# Fitting a nanobody to the helical face of a RelE/ParE toxin

A helical surface that mixes alanines with glutamates poses an awkward chemical problem. Alanines offer only small nonpolar patches, so a binder must fit closely against them without stranding the neighbouring carboxylates away from water or hydrogen-bond partners. Such was the site on this target, a RelE/ParE family toxin from a toxin-antitoxin system of Xanthomonadaceae.

Target sequence: MKPAHWRPLARSDAEEAAAWYGEQGGPALELAFADALESATKTIARHPAIGSSRHAALLKLQDMRFWPLKGFPYLIFYVERETHVDLWRVLHAQRDIPAWMQESM

Starting nanobody: QLQLVESGGGLVQAGGSMRLSCAASGSIFIFRMGWHRQAPGKQRELVAAISSGEIKYDDSVKGRFTISRDNTKNTVYLQMNSLKVEDTAVYYCARLYGKSSDDPDYWGQGTQVTVSS

Computed backbone of the complex, before any changes:
């Protein structure tokens, strides 16, 4: 098990997404998003190699992987380190993914 | 299931200091968190709120109170300095929701703060 370390932008991504769901669907929906995020983060911590690493164009990011949130169209982007995993971004799969990354999907 | 448990309240003389703690049993990491208070005969009001990049204070406590959080301990704090008799209230930890609402979706049970002259 490698503990997850949240980079500032990843935390900001997650807070913004959660708050949006809370604004649109109320506190129960915000909580459901937070629960899905927590579950996905725990899975990544237990199994750091589980995420997809299909984007060779990301080689500068040292084997960046992504893993989906269950029930929400969001992906956690992360890098496995020696003692932990770095969570880099939490992005909407269709709206927030750069065009060059979408070509590989 | 979320539980919020406040501690650190009690009796203090005016001019004194006190630190409140709010321990959470569930995730509060990506949520805005707040402290509210309810003085006798008054409505519950927001005292302070904290998110990852913003802190908000009621004008009556600005400069005297400091909200903070420790994500590794899943805990929110309220440091109260230069206490006044008017600060006497039950203080509640709260989890907020949405982008701008001060309305919480969860309250703690509260801790009494009594400031004597």
């Amino acid at each position: 098990m490698k503990p997850a370390h949240w980079r500032p932008l990843a935390r900001s991504d997650a807070e913004e997404a959660a708050a949006w769901y809370g604004e649109q669907g109320g506190p129960a929906l915000e909580l459901a998003f937070a629960d899905a995020l927590e579950s996905a983060t725990k899975t990544i911590a237990r199994h750091p190699a589980i995420g997809s690493s299909r984007h060779a164009a990301l080689l500068k990011l040292q084997d960046m992987r992504f893993w989906p949130l269950k029930g929400f169209p969001y992906l956690i982007f992360y890098v496995e380190r020696e003692t932990h995993v770095d969570l880099w971004r939490v992005l909407h799969a269709q709206r927030d993914i750069p065009a060059w990354m979408q070509e590989s999907m | 299931q979320l539980q919020l448990v406040e501690s650190g309240g009690g009796l203090v003389q005016a001019g004194g200091s006190m630190r409140l703690s709010c321990a959470a049993s569930g995730s509060i990491f990506i949520f805005r968190m707040g402290w509210h208070r309810q003085a006798p005969g008054k409505q519950r009001e927001l005292v302070a709120a904290i998110s990852s990049g913003e802190i908000k204070y009621d004008d009556s406590v600005k400069g005297r109170f400091t909200i903070s959080r420790d994500n590794t301990k899943n805990t929110v704090y309220l440091q109260m300095n230069s206490l006044k008799v008017e600060d006497t209230a039950v203080y509640y930890c709260a989890r907020l929701y949405g982008k701008s609402s001060d309305d919480p979706d969860y309250w703690g049970q509260g801790t009494q703060v009594t400031v004597s002259s």

All structures and outcomes here were computed: a prediction, rather than an experiment, decided how each design fared. A script chose the replacements, and each design was built on and compared with the best so far, the current lead. Numbering runs sequentially along each chain, not by an antibody scheme, and replaced residues always belong to the binder.

## 1. I30->P and K99->R

In the starting nanobody, I30 of CDR1 lay against target E15, A34 and L37. K99 of CDR3 touched target A19 and W20 and made a backbone hydrogen bond to E23.

The modelled interface improved, and this design became the current lead. P30 met target A14, E15, A18 and A34, while R99 kept only the hydrogen bond. Binder F29 gained target A14 and E15, and framework R69 no longer sat near the like charge of target R11. Proline's compact ring may have settled the loop closer to the helix, although neither replacement was tested alone.

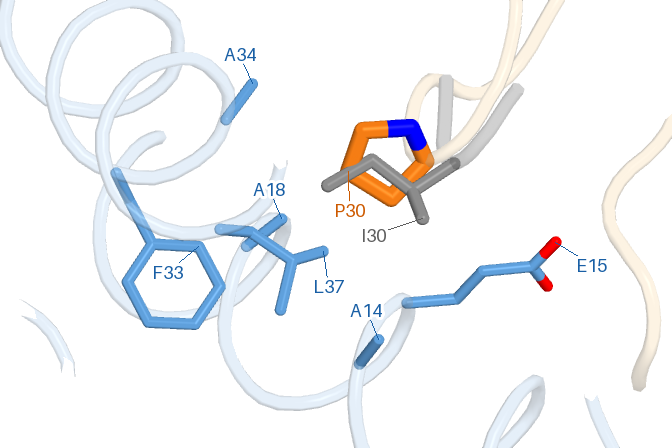
I30->P, with the old side chain gray, the new one orange and target residues, including A14, E15, A18 and A34, blue. Each close-up shows one of several predicted models, with close polar atoms joined by dashes; only those that persist from model to model count as bonds in the text.

## 2. F29->W and R95->V

F29 in CDR1 rested on target W6, R11, A14 and E15, whereas R95 in CDR3 only grazed target L31.

The predicted effect was strongly negative, and the lead stood. The nanobody could not be placed reliably, leaving no new contacts to interpret. Tryptophan may have been too large, or losing the arginine may have disturbed the base of CDR3.

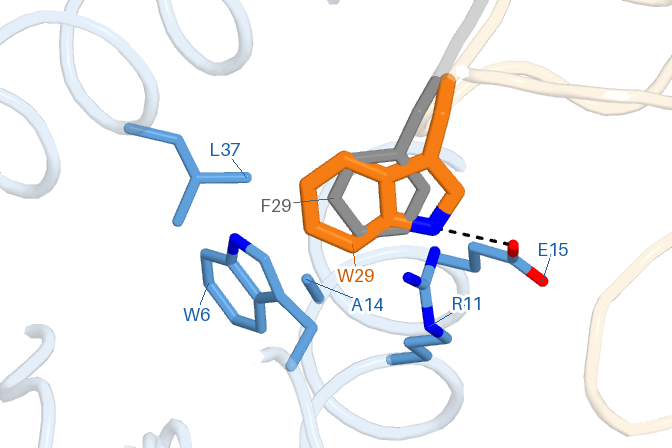
F29->W beside target W6, R11, A14 and E15.

## 3. P30->K and F31->N

P30 covered target A14, E15, A18 and A34, and its neighbour F31 lay across target E30, L31 and A34.

This pair was predicted to be severely damaging and was dropped. No dependable binding arrangement emerged. Two polar side chains probably made poor substitutes for rings covering largely nonpolar surface, even with glutamates nearby to attract lysine.

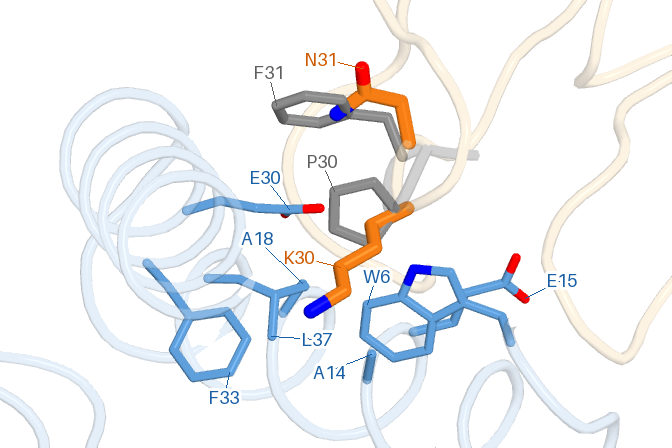
P30->K and F31->N, overlaid on the lead's pose, near target A14, E15, A18 and E30.

## 4. F29->D and P30->W

F29 had covered target W6 and R11, P30 had covered target A18 and A34, and both shared A14 and E15.

The modelled interface deteriorated, so the lead was kept. D29 merely brushed target R11 and E15, while W30 spread over target W6, R11, A14, E15, A34 and L37. Tryptophan seemed to take over the missing phenylalanine's surface, perhaps compensating in part.

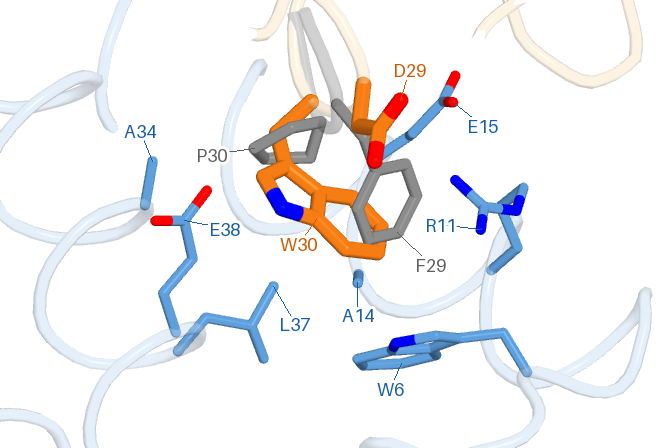
P30->W and F29->D among target W6, R11, E15, A34 and L37.

## 5. S51->N and G98->Y

S51 in CDR2 had only glancing contact with target E15. G98 in CDR3 formed a backbone hydrogen bond to target E30.

A large negative effect was predicted, and neither replacement was kept. The binder's position became uncertain. Glycine lets a backbone approach closely and adopt unusual angles, so tyrosine plausibly obstructed that approach.

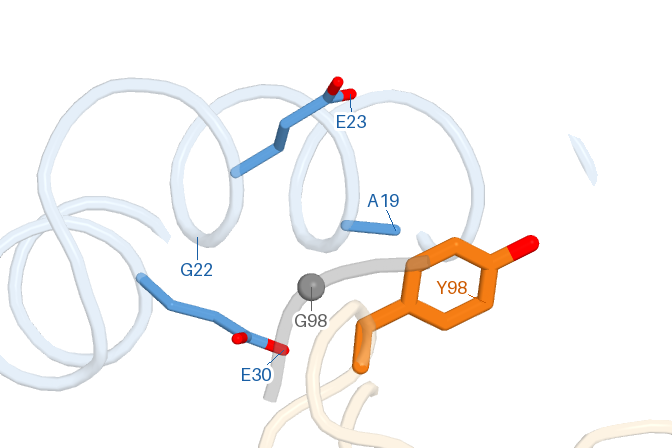
G98->Y near target A19, G22, E23 and E30.

## 6. P30->I, S52->G, Y97->F and G98->S

P30 occupied the target's alanine patch, and S52 in CDR2 hydrogen-bonded to target E15 through both backbone and side chain. In CDR3, Y97 lay over target G22, G26 and P27, while G98 bonded to target E30.

The modelled interface deteriorated sharply, leaving the lead unchanged. No trustworthy complex was obtained, and with all three loops altered, the cause could not be assigned.

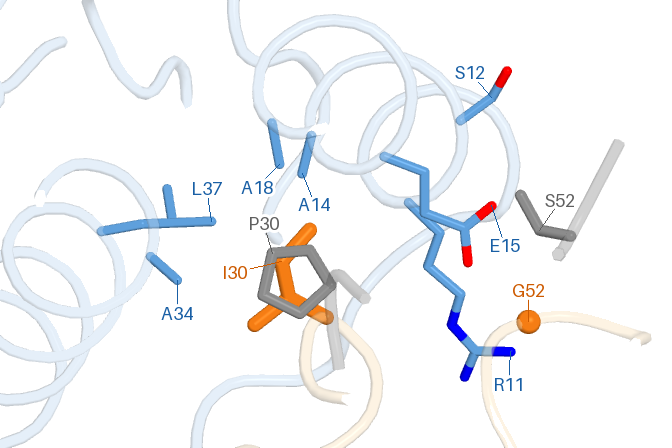
P30->I and S52->G with target R11, A14, E15, A18 and A34.

## 7. S51->N, G53->H, Y97->N and S100->N

S51 and G53 of CDR2 skimmed target E15. Y97 covered target G22, G26 and P27, and S100 in CDR3 hydrogen-bonded to target E23.

The combination was predicted to be highly damaging and was discarded. Yet polar contacts multiplied: H53 bonded to target S12 and E16, N100 bonded to target E23, and binder R99 formed a salt bridge with target E16. N51 remained marginal, and N97 retained only target P27. The new bonds, which must compete with water, may have been worth less than the lost aromatic packing.

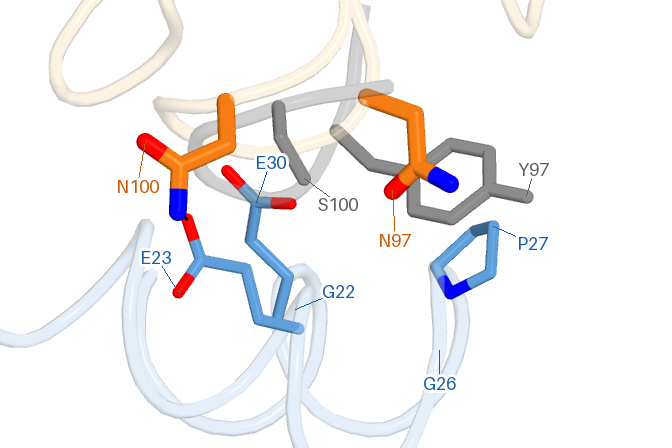
Y97->N and S100->N beside target G22, E23, G26 and P27.

## 8. S52->G and G98->A

Both original residues hydrogen-bonded to target glutamates, S52 to E15 and G98 to E30.

Small as these changes were, their predicted effect was strongly negative, and the lead remained. The nanobody had no well-defined placement. Removing the serine hydroxyl could have mattered, as could crowding position 98 with even a methyl group.

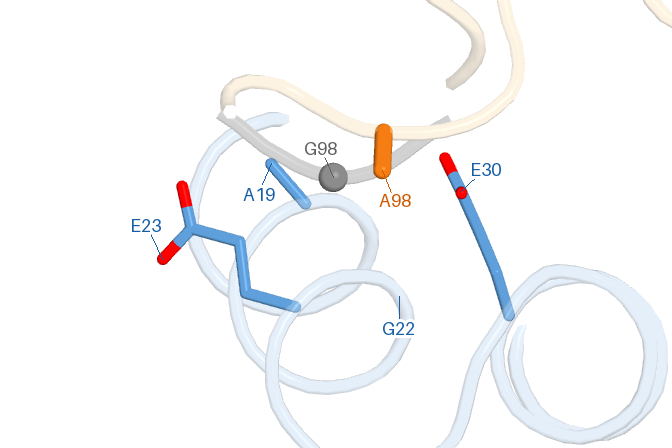
G98->A with target A19, G22, E23 and E30.

## 9. F29->L, F31->Y, S100->P and D105->E

F29 covered the patch around target W6, and F31 the patch around target L31. In CDR3, S100 bonded to target E23 and D105 touched target P27.

The modelled interface deteriorated greatly, and the set was abandoned. Without a reliable complex, contacts offered no explanation. Altered CDR1 packing and a proline-constrained CDR3 were both possible causes.

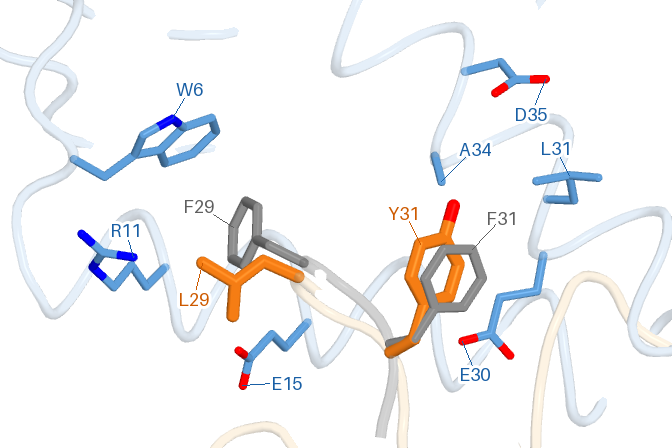
F29->L and F31->Y, superimposed on the lead's pose, near target W6, R11, E30, L31 and A34.

## 10. P30->V, F31->K, S52->Y and G98->T

P30 and F31 met at target A34, while S52 and G98 held target E15 and E30, respectively.

These replacements were predicted to be very damaging, and none was retained. The binding geometry was unresolved. A charge on nonpolar surface and a branched residue in place of glycine were plausible liabilities.

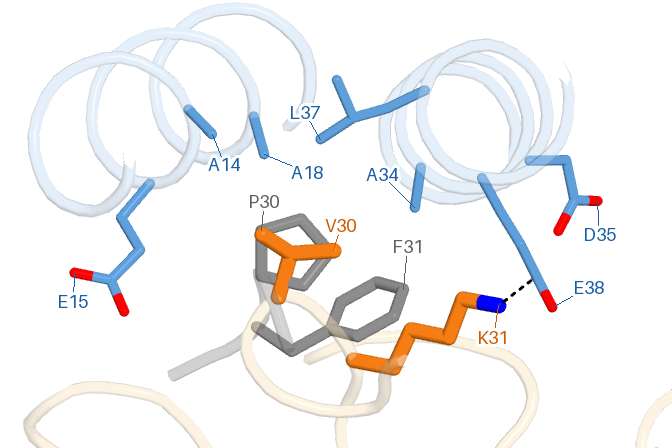
P30->V and F31->K near target A14, A18, A34 and L37.

## 11. G53->E, D103->S, P104->A and D105->A

G53 scarcely reached target E15. In CDR3, D103 and P104 had no persistent target contact, and D105 leaned on target P27.

The predicted effect was positive, making this design the current lead. E53 packed against target S12 and hydrogen-bonded to it, A105 kept the contact with target P27, and S103 and A104 stayed unengaged. The added bond may have helped, as may removing two CDR3 carboxylates when facing an acidic site; their contributions were not separated.

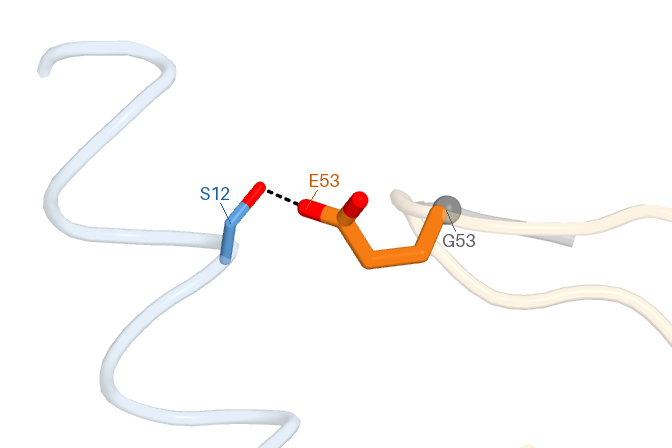
G53->E beside target S12.

## 12. P30->I and A104->P

Both replacements restored starting residues. In the current lead, P30 touched target A14, E15, A18, A34 and L37, while A104 had no lasting target contact.

The modelled interface deteriorated steeply, and the lead held. I30 reached only target F33, A34 and L37. Binder F29 lost target A14 and E15, and E53 lost its packing against target S12. Binder F29 and S52 regained contacts with target R11, but R69 again approached that like charge. This partial reversal of design 1 suggested that proline seated CDR1, though an indirect effect from position 104 remained possible.

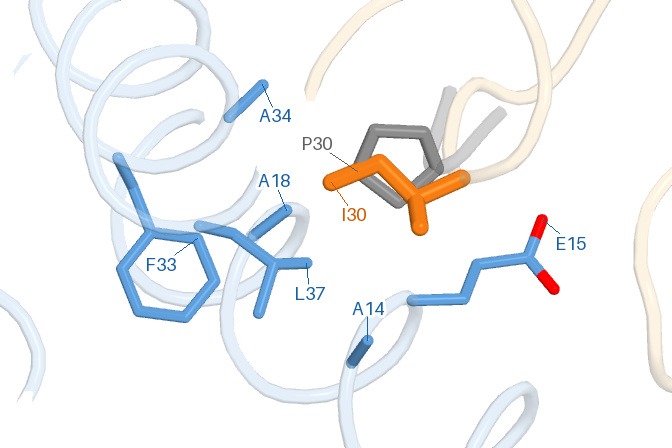
P30->I among target A14, E15, A18, F33, A34 and L37.

## 13. F31->V and S52->Y

F31 spanned target E30, L31 and A34, and S52 hydrogen-bonded to target E15.

The pair was rejected, with a strongly negative predicted effect. V31 reached only target E30. Y52 kept the backbone bond to target E15 and engaged target R11, but binder E53 lost its packing on target S12, and binder R69 lost a salt bridge it had made with target E15. Valine was probably too short to replace the ring, and tyrosine may have displaced its neighbours.

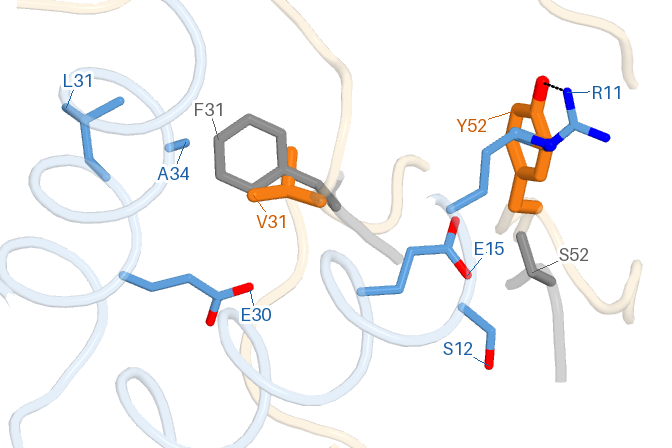
S52->Y and F31->V with target R11, E15, E30, L31 and A34.

## 14. S52->Q and R99->K

S52 used its backbone and hydroxyl to bond to target E15, and R99 made a backbone bond to target E23.

Both together were predicted to be tolerated, with essentially no change, so the lead stayed. Each backbone bond survived. Q52 lay against target R11 and E15, and K99 against target A19 and W20. This extra packing may have offset the loss of the serine's side-chain bond and of the salt bridge from binder R69.

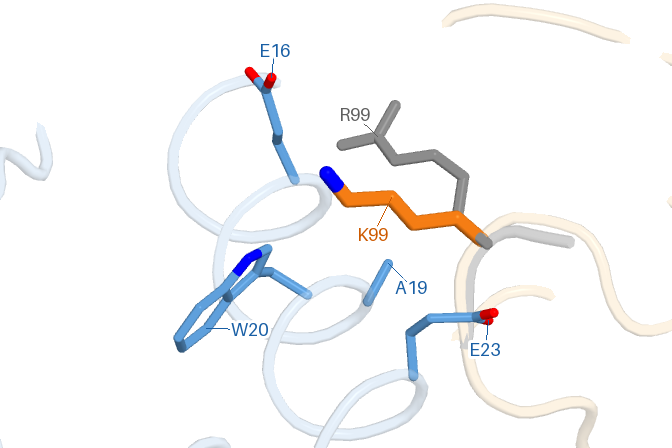
R99->K near target E16, A19, W20 and E23.

## 15. P30->I, E53->D, Y97->F and R99->K

P30 sat on the alanine patch, E53 bonded to target S12, Y97 covered target G26 and P27, and R99 bonded to target E23.

The predicted effect was negative, and the design was set aside. I30 touched only target A34 and L37, with binder F29 and R69 shifting much as in design 12. D53 lost target S12, probably for lack of reach, whereas F97 and K99 preserved their predecessors' contacts. Positions 30 and 53 were thus the likelier causes. The contacts did not clearly explain why design 12 fared worse.

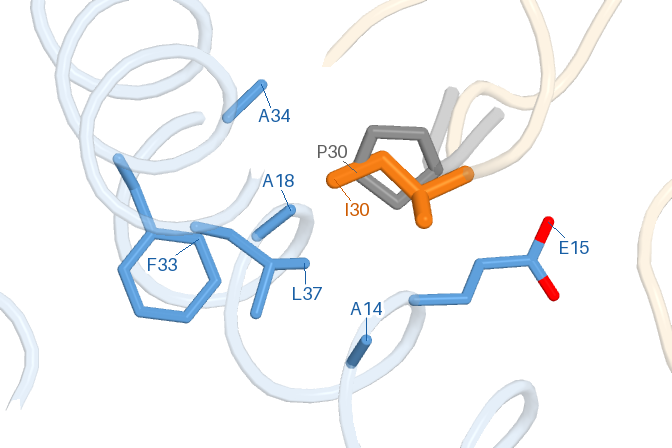
P30->I beside target A14, E15, A18, A34 and L37.

## 16. F29->M, P30->H, F31->I and L96->Y

F29, P30 and F31 formed a continuous strip over target W6, the alanine patch and L31. L96 in CDR3 made only faint contact with target E30.

The changes were predicted to be severely damaging and were not adopted. No credible placement was found. Reshaping the whole strip probably spoiled its fit, although Y96 could have contributed.

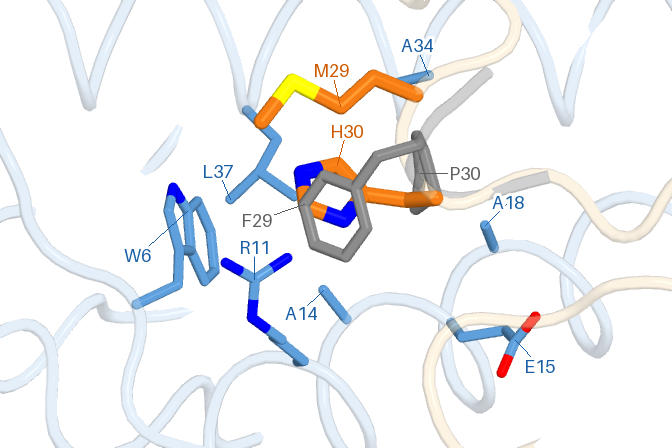
P30->H and F29->M among target W6, R11, A14, E15, A18 and A34.

## The final design and what the target wants

Design 11 was the overall best, with a confidently modelled interface predicted to be much better than the starting one. It carried I30->P, G53->E, K99->R, D103->S, P104->A and D105->A.

Final sequence: QLQLVESGGGLVQAGGSMRLSCAASGSIFPFRMGWHRQAPGKQRELVAAISSEEIKYDDSVKGRFTISRDNTKNTVYLQMNSLKVEDTAVYYCARLYGRSSDSAAYWGQGTQVTVSS

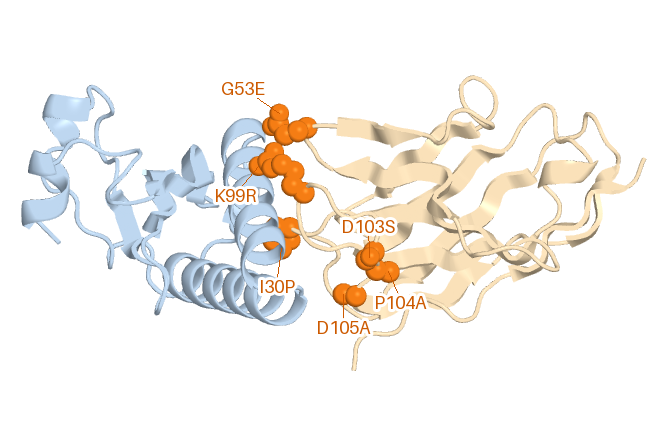
The whole final complex, with the target pale blue, the binder pale orange and side chains that differ from the start as orange spheres.

Because replacements always came in groups, preferences at single positions remain inferences. The predictions favored a nonpolar CDR1 strip: F29 over target W6 and R11, compact P30 on target A14, A18 and A34, and F31 against target E30 and L31. They also favored an aromatic ring at binder position 97, over target G26 and P27.

Around this core, the favored designs met target E15, E30 and E23 with backbone hydrogen bonds from binder positions 52, 98 and 99. Serine or glutamine suited 52, arginine or lysine suited 99, and only glycine appeared at 98 in a design that fared well. Glutamate at 53 reached target S12, accompanied by small neutral residues at binder positions 103 to 105.

The predictions argued against charged or small side chains in place of the interface aromatics, exchanging P30, enlarging G98, and trading close packing for extra polar contacts.